Recognition of the Veg protein by a minibinder

The target, Veg protein from Bacillota: MEKNRTLASIKRDLEGHVGEKVTLRANGGRKKILVNNGVLEGVYPSIFVVRLESDTQRTVTYSYSDVLTKTVQLYFAG

The starting design, a 79-residue minibinder: QNKKLTLKELEKGFKIGVKTNPKYKKYSKKYLKILRKTFKKYEKKGGTIEYGPSENFNDNKLAKIALELIFFLKKVLKR

Modelled complex:
């Protein structure tokens, strides 16, 4: 049973994971893959924020549109 | 790689966001004051805010960030 991906469904999925550890895999272009581990700090109408585990003073903001296009992929502990 | 966000960029984004979202226009001065205060306080505590990945960054995304980041900043500064 396959789930249709929309910006709203991505936001809804993430709302259930606030406070959880997450791995982010971001395509930086030209075969450059950026991997970051952190905690999903907050989910907002168009963006979400992850606090990095490597430096908790750093937070990174992501757009749901980049998740929809798979430029950014999220993996929760499971 | 990620893009570090500055207050000047967020102020630019706020102006764009208010223009494209007229419901924010009535309280735009209040919201901009809050954004400046909270972002400066967050930076004084050593915090930084980035956008990832930088190659997907544009003015539309900056506008959305500037309107919505206030919710994040107020939350973390209450802790």
């Amino acid at each position: 049973m396959e789930k249709n991906r929309t910006l709203a469904s991505i936001k809804r999925d993430l709302e259930g994971h606030v406070g959880e550890k997450v791995t982010l895999r971001a395509n930086g272009g030209r075969k450059k893959i950026l991997v970051n581990n952190g905690v999903l700090e907050g989910v907002y109408p168009s963006i979400f924020v992850v606090r990095l585990e490597s430096d908790t003073q750093r937070t990174v903001t992501y757009s749901y549109s980049d998740v929809l296009t798979k430029t950014v992929q999220l993996y929760f502990a499971g | 790689q990620n893009k570090k966000l500055t207050l000047k960029e967020l102020e630019k984004g706020f102006k764009i966001g208010v223009k494209t979202n007229p419901k924010y226009k009535k309280y735009s001065k209040k919201y901009l004051k809050i954004l400046r205060k909270t972002f400066k306080k967050y930076e004084k505590k050593g915090g930084t805010i980035e956008y990832g990945p930088s190659e997907n960054f544009n003015d539309n995304k900056l506008a959305k960030i500037a309107l919505e980041l206030i919710f994040f900043l107020k939350k973390v500064l209450k802790r």

The site centred on a target strand, where binder T48, E50 and G52 made backbone hydrogen bonds with target Q57, T59 and T61, and E50 formed a salt bridge with target R58. On one flank, binder Y51, N56 and K61 converged on target D66. On the other, the binder's third helix laid E68, F71 and F72 against the target's Y44–V49 segment.

All structures here were computed, and each outcome reflects a prediction about the interface, not a measured affinity. Each mutant was made from and compared with the incumbent, the best design so far. Mutations always refer to the binder.

Mutant 1. K45S with E55G gave a large predicted loss. S45, in the second helix, gained a backbone hydrogen bond to target Q57, but loop position 55 stopped touching target G28, and neighbouring binder N56 let go of target D66. Glycine may have made the loop too flexible to hold N56 in place.

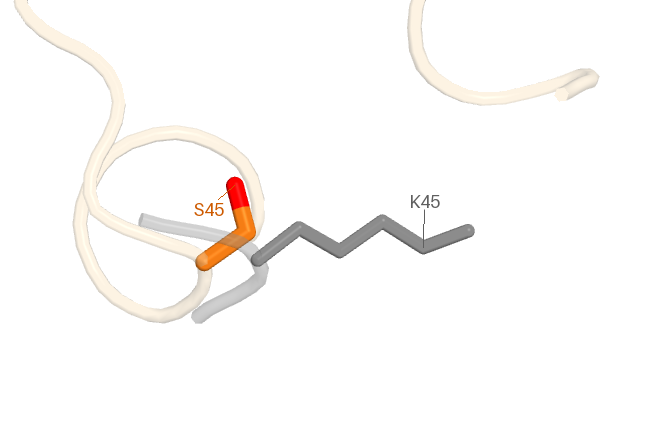
K45S, with no target residue near enough to draw; close-ups show the old side chain in gray, the new in orange and target residues in blue. Dashes in these pictures mark polar contacts in a single prediction; the text follows the consensus of the predictions, so the two can differ.

Mutant 2. E50N with N56R scored far below the incumbent. N50 kept the strand pairing but, being neutral, lost the salt bridge to target R58. R56 made no lasting contact where asparagine had bonded to target D66, so an opposite charge alone evidently did not secure that partner. Either loss could have been responsible.

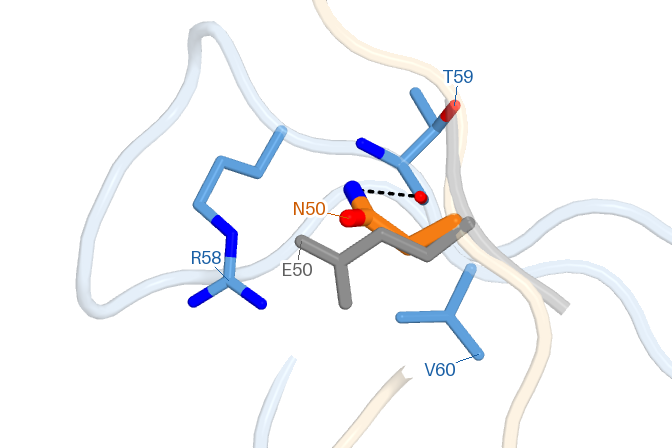
E50N beside target R58, T59 and V60.

Mutant 3. K45S with E55H was predicted to be harmless, scoring about level with the incumbent, which stayed. H55 rested on target G28 as glutamate had, and S45 only grazed target Q57. Since mutant 1 also carried K45S, the comparison pointed to glycine at 55 as the source of that earlier loss.

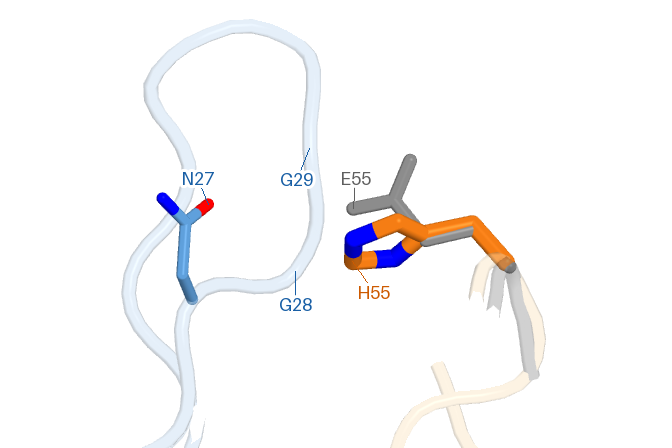
E55H beside target N27, G28 and G29.

Mutant 4. K45R with N56D was expected to reduce affinity. R45 gained a backbone hydrogen bond to target Q57, whereas D56 gave up target D66 and merely brushed target T71. Replacing a hydrogen-bond donor with a carboxylate near another carboxylate was the likelier cause.

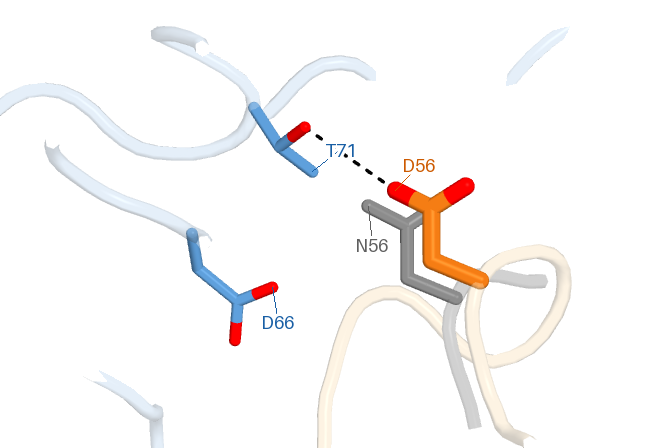
N56D with target D66 and T71.

Mutant 5. Q1R with E55D was predicted to be very harmful. The binder's first residue remained peripheral, and the shorter D55 only skimmed target G28 and G29. Nearby, binder Y51 lost its contacts with target T61 and D66, and binder G52 its backbone bond to target T61, suggesting that a loop disturbance had spread to the strand.

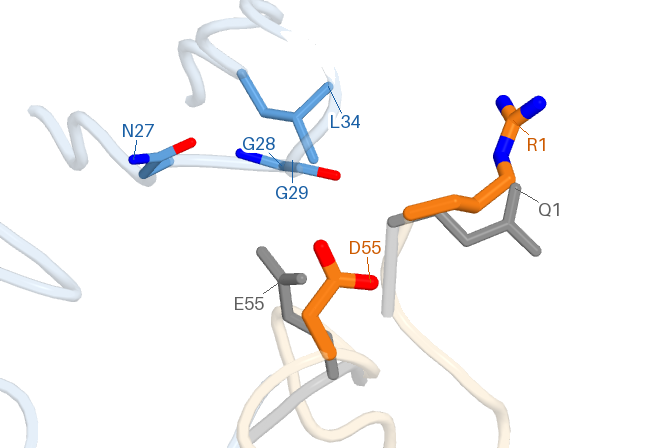
E55D and Q1R with target N27, G28, G29 and L34.

Mutant 6. G52Y with L69Y brought a large predicted loss. Y52 reached target A26, G28, L34 and Y62, and Y69 in the third helix bonded to target T59. However, position 52 lost its backbone bond to target T61, and binder Y51 its hold on target T61 and D66. The added bulk apparently made new contacts at the expense of more useful ones.

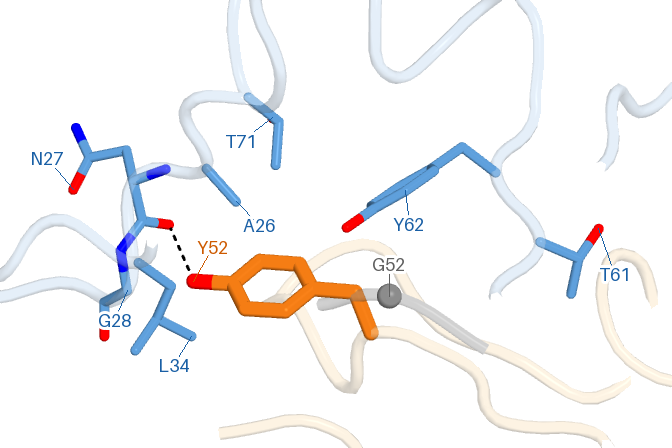
G52Y among target A26, G28, L34, T61 and Y62.

Mutant 7. E50S with L69F scored far below the incumbent. F69 settled against target I47 and T61, where leucine had made little contact. S50 retained the backbone pairing but lost both the bridge to target R58 and the packing on target V60, plausibly outweighing anything the ring added.

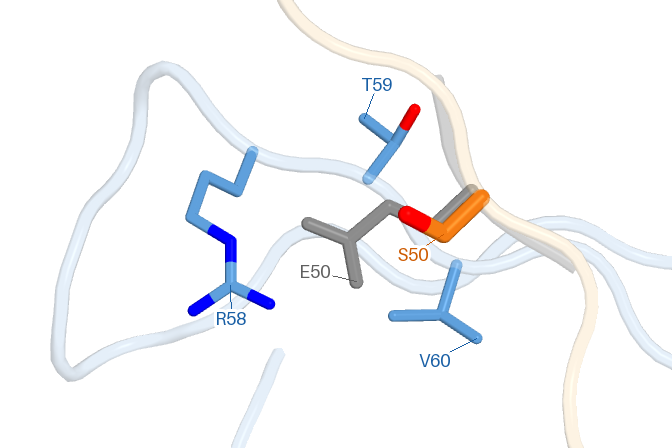
E50S beside target R58, T59 and V60.

Mutant 8. G47P with F71V was expected to reduce affinity sharply. Binder G47 had sat just before the strand, grazing target Q57, and F71 had lain on target Y44. The mutant could not be placed reliably, so no contacts explained the result; a constrained backbone and the missing aromatic ring were both possible causes.

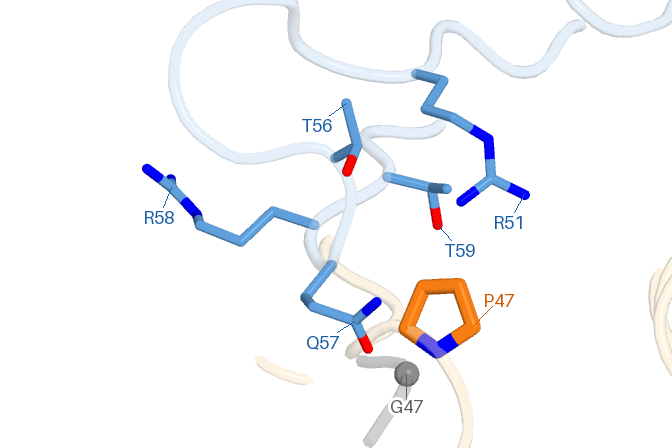
G47P with target R51, T56, Q57, R58 and T59.

Mutant 9. E50L with E68L was predicted to be severely harmful, and no dependable binding arrangement emerged. Binder E50 had bridged to target R58, while E68 had hydrogen-bonded to the target's S46 side chain and S46 and I47 backbone. Leucine could supply neither interaction, which probably accounted for the loss.

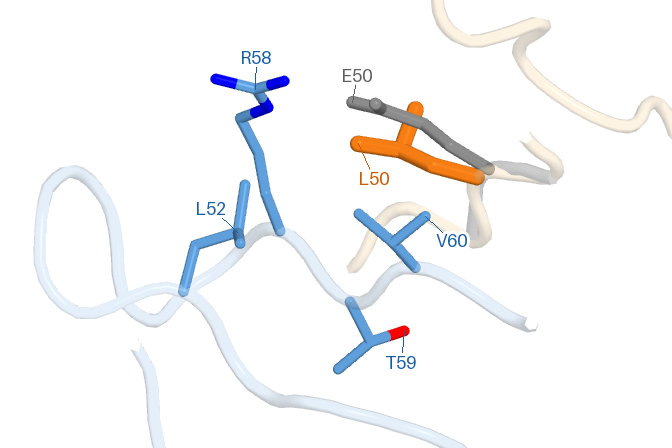
E50L, laid onto the earlier design's pose, with target L52, R58, T59 and V60.

Mutant 10. E55D with R79Q gave a predicted loss. The binder's last residue stayed clear of the target, while D55 left target G28, and binder Y51 and N56 both lost their hydrogen bonds to target D66. As in mutant 5, aspartate at 55 seemed to unsettle its neighbours.

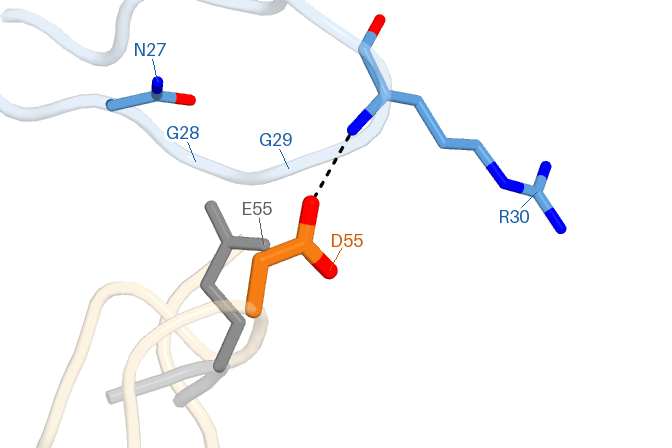
E55D with target N27, G28, G29 and R30.

Mutant 11. E50R with K64D scored far below the incumbent. R50 put a positive charge beside target R58, presumably turning attraction into repulsion. D64 still touched target S46, as lysine had, but binder T48 lost one bond to target T59 and binder N56 parted from target D66.

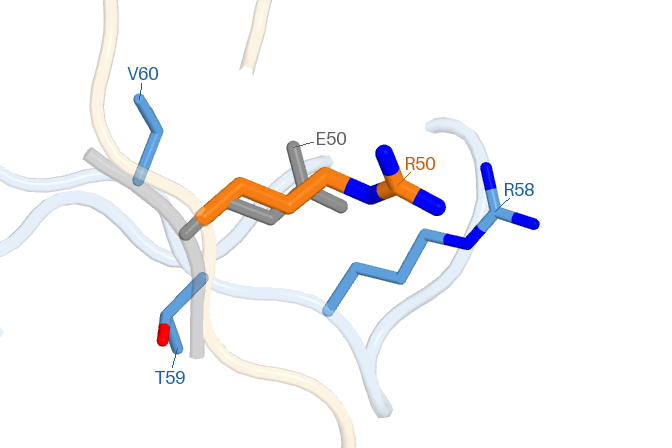
E50R beside target R58, T59 and V60.

Mutant 12. For T48Y with E68T, the predicted loss was large. Y48 preserved the strand bonds and added packing on target R58. T68 touched only target P45, without glutamate's bonds to target S46 and I47, and binder N56 again released target D66. Threonine was probably too short to reach into that target loop.

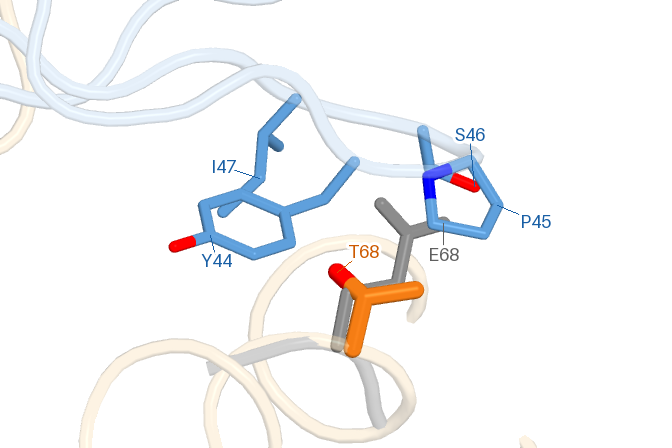
E68T against target Y44, P45, S46 and I47.

Mutant 13. G47L with E50D was predicted to be harmful. L47 leaned on target Q57, and D50 kept the bridge to target R58, yet binder T48 lost a bond to target T59 and binder Y51 its contacts with target T61 and D66. Retaining the charge may explain why this loss was milder than in the other position-50 mutants.

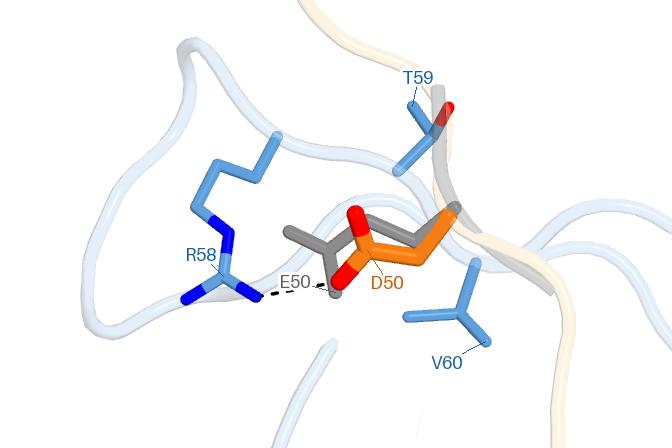
E50D beside target R58, T59 and V60.

Mutant 14. P53A with R79Y produced a predicted gain, and both mutations passed into the new incumbent. Loop position 53 shifted its contact from target T71 to Y62, and binder K61 gained a hydrogen bond to target S63, although some packing on target V60 and D66 disappeared. Y79 made no lasting contact, so a better-seated loop was the likelier explanation, though neither mutation was tested alone.

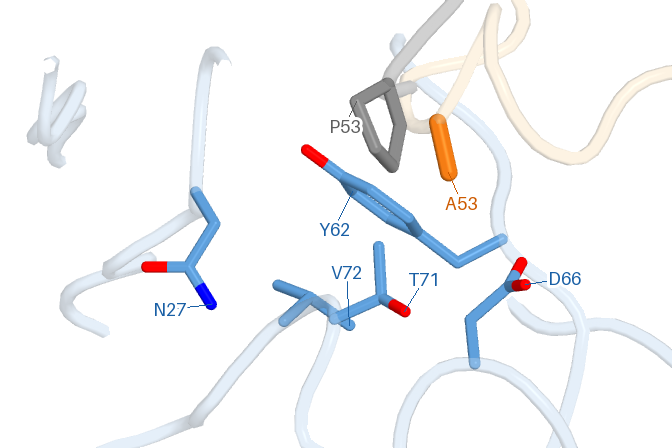
P53A among target N27, Y62, D66, T71 and V72.

Mutant 15. G47Y with K75E was expected to reduce affinity greatly. In the incumbent, G47 had lightly touched target Q57, and K75 target E41. An acid at 75 might have repelled E41, but the mutant's placement was too uncertain to show it.

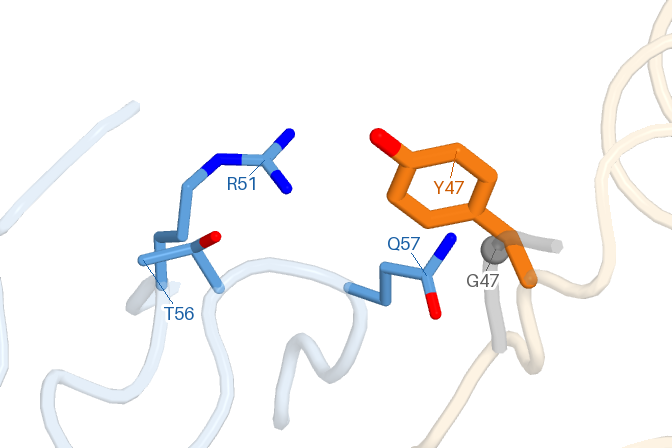
G47Y, laid onto the earlier design's pose, with target R51, T56 and Q57.

Mutant 16. E68Q with F72Y scored about even with the incumbent and was not carried forward. Q68 reproduced glutamate's bonds to target S46 and I47, suggesting that reach and hydrogen bonding mattered more there than charge. Y72 stayed on target Y44 and V49, exchanging its other packing for hydrogen bonds to target E41 and R51.

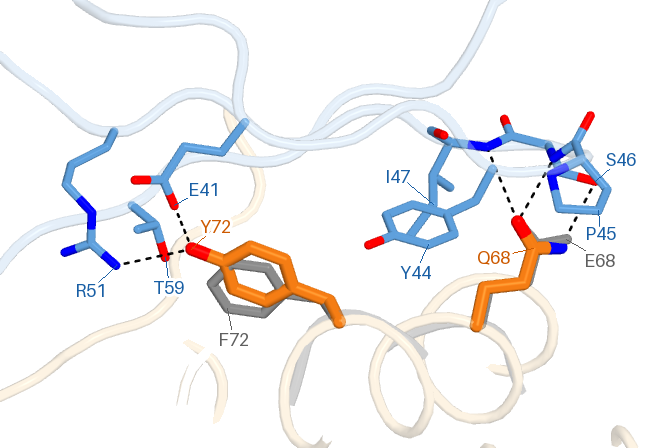
E68Q and F72Y with target E41, Y44, S46, I47 and R51.

Mutant 17. G47Y with E55P was predicted to be helpful, and the mutant became the incumbent. Y47 covered target T56 and Q57, while P55 only brushed target N27 and may have steadied its loop. Binder Y42 gained hydrogen bonds to target R51 and T59, and binder A53 met target D66. The credit could not be divided, but tolerance of Y47 here cast suspicion on K75E in mutant 15.

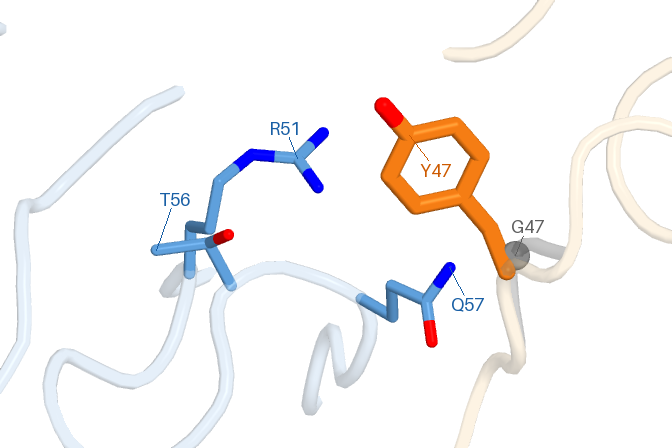
G47Y beside target R51, T56 and Q57.

Mutant 18. K45F with K75P led to a large predicted loss. The lysines had only skimmed target Q57 and E41, respectively, and the mutant yielded no trustworthy complex to inspect. Proline, lacking a backbone NH, may have disrupted the third helix, although F45 could also have contributed.

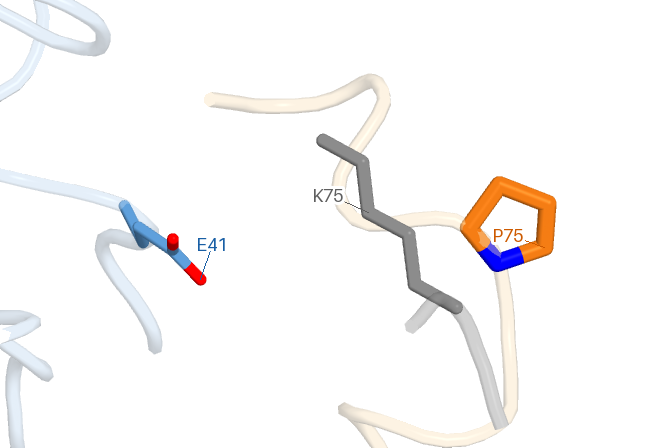
K75P, laid onto the earlier design's pose, with target E41.

Mutant 19. Y42I with I49A scored far below the incumbent. I42, in the second helix, lost tyrosine's hydrogen bonds to target R51 and T59, and packing by binder Y47 on target T56 and by binder I65 on target T61 also vanished. Strand residue I49 had hardly touched the target, so shortening it may instead have weakened the binder's own core.

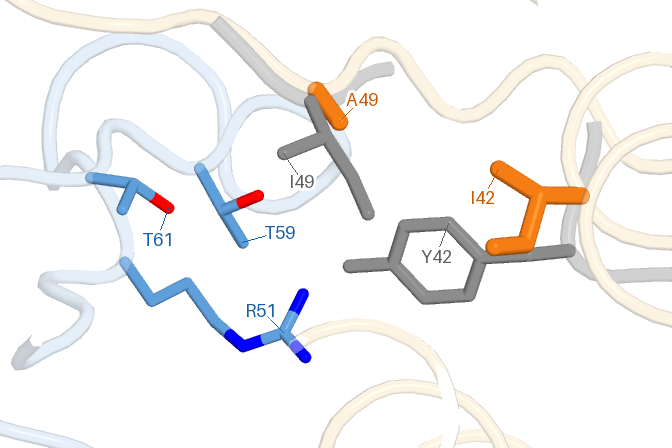
Y42I and I49A with target R51, T59 and T61.

The best design overall was mutant 17, which carried G47Y, P53A, E55P and R79Y and scored far above the start, with a confidently predicted interface.

Its sequence: QNKKLTLKELEKGFKIGVKTNPKYKKYSKKYLKILRKTFKKYEKKGYTIEYGASPNFNDNKLAKIALELIFFLKKVLKY

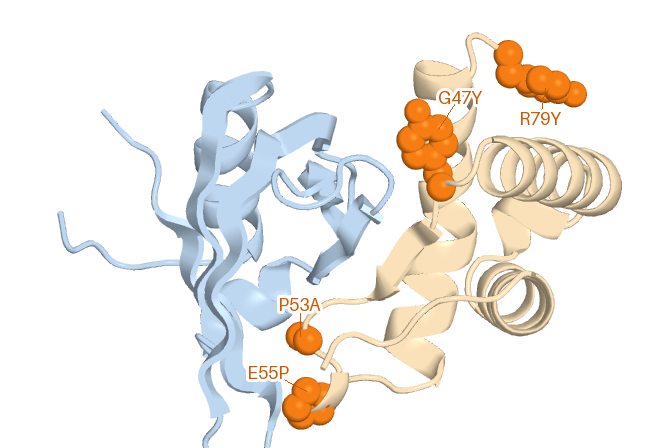
The final complex, with the target in pale blue, the binder in pale orange and side chains that differ from the start as orange spheres.

For this target, the predictions favored a binder whose positions 48, 50 and 52 paired with the backbone of target Q57, T59 and T61, with glutamate at 50 facing target R58 and glycine at 52. Target D66 was best served by the hydrogen-bond donors of binder Y51 and N56 and the charge of binder K61. Across the site, they favored a long hydrogen-bond acceptor, glutamate or glutamine, at binder 68 for target S46 and I47, and aromatic rings at binder 71 and 72 over target Y44. Binder tyrosines at 42 and 47 extended the interface, and the preferred loop held alanine at 53 and proline at 55.

Because mutations came in pairs, the cautions remained inferences. The predictions disfavored removing or reversing the binder's charge at 50, bulk at 52, glycine or aspartate at 55, aspartate or arginine at 56, and a short or nonpolar side chain at 68. They also went against proline at 47 or 75, an acid at 75, and trimming 42, 49 or 71. New contacts generally failed to compensate when the strand pairing or the bonds around target R58 and D66 were lost.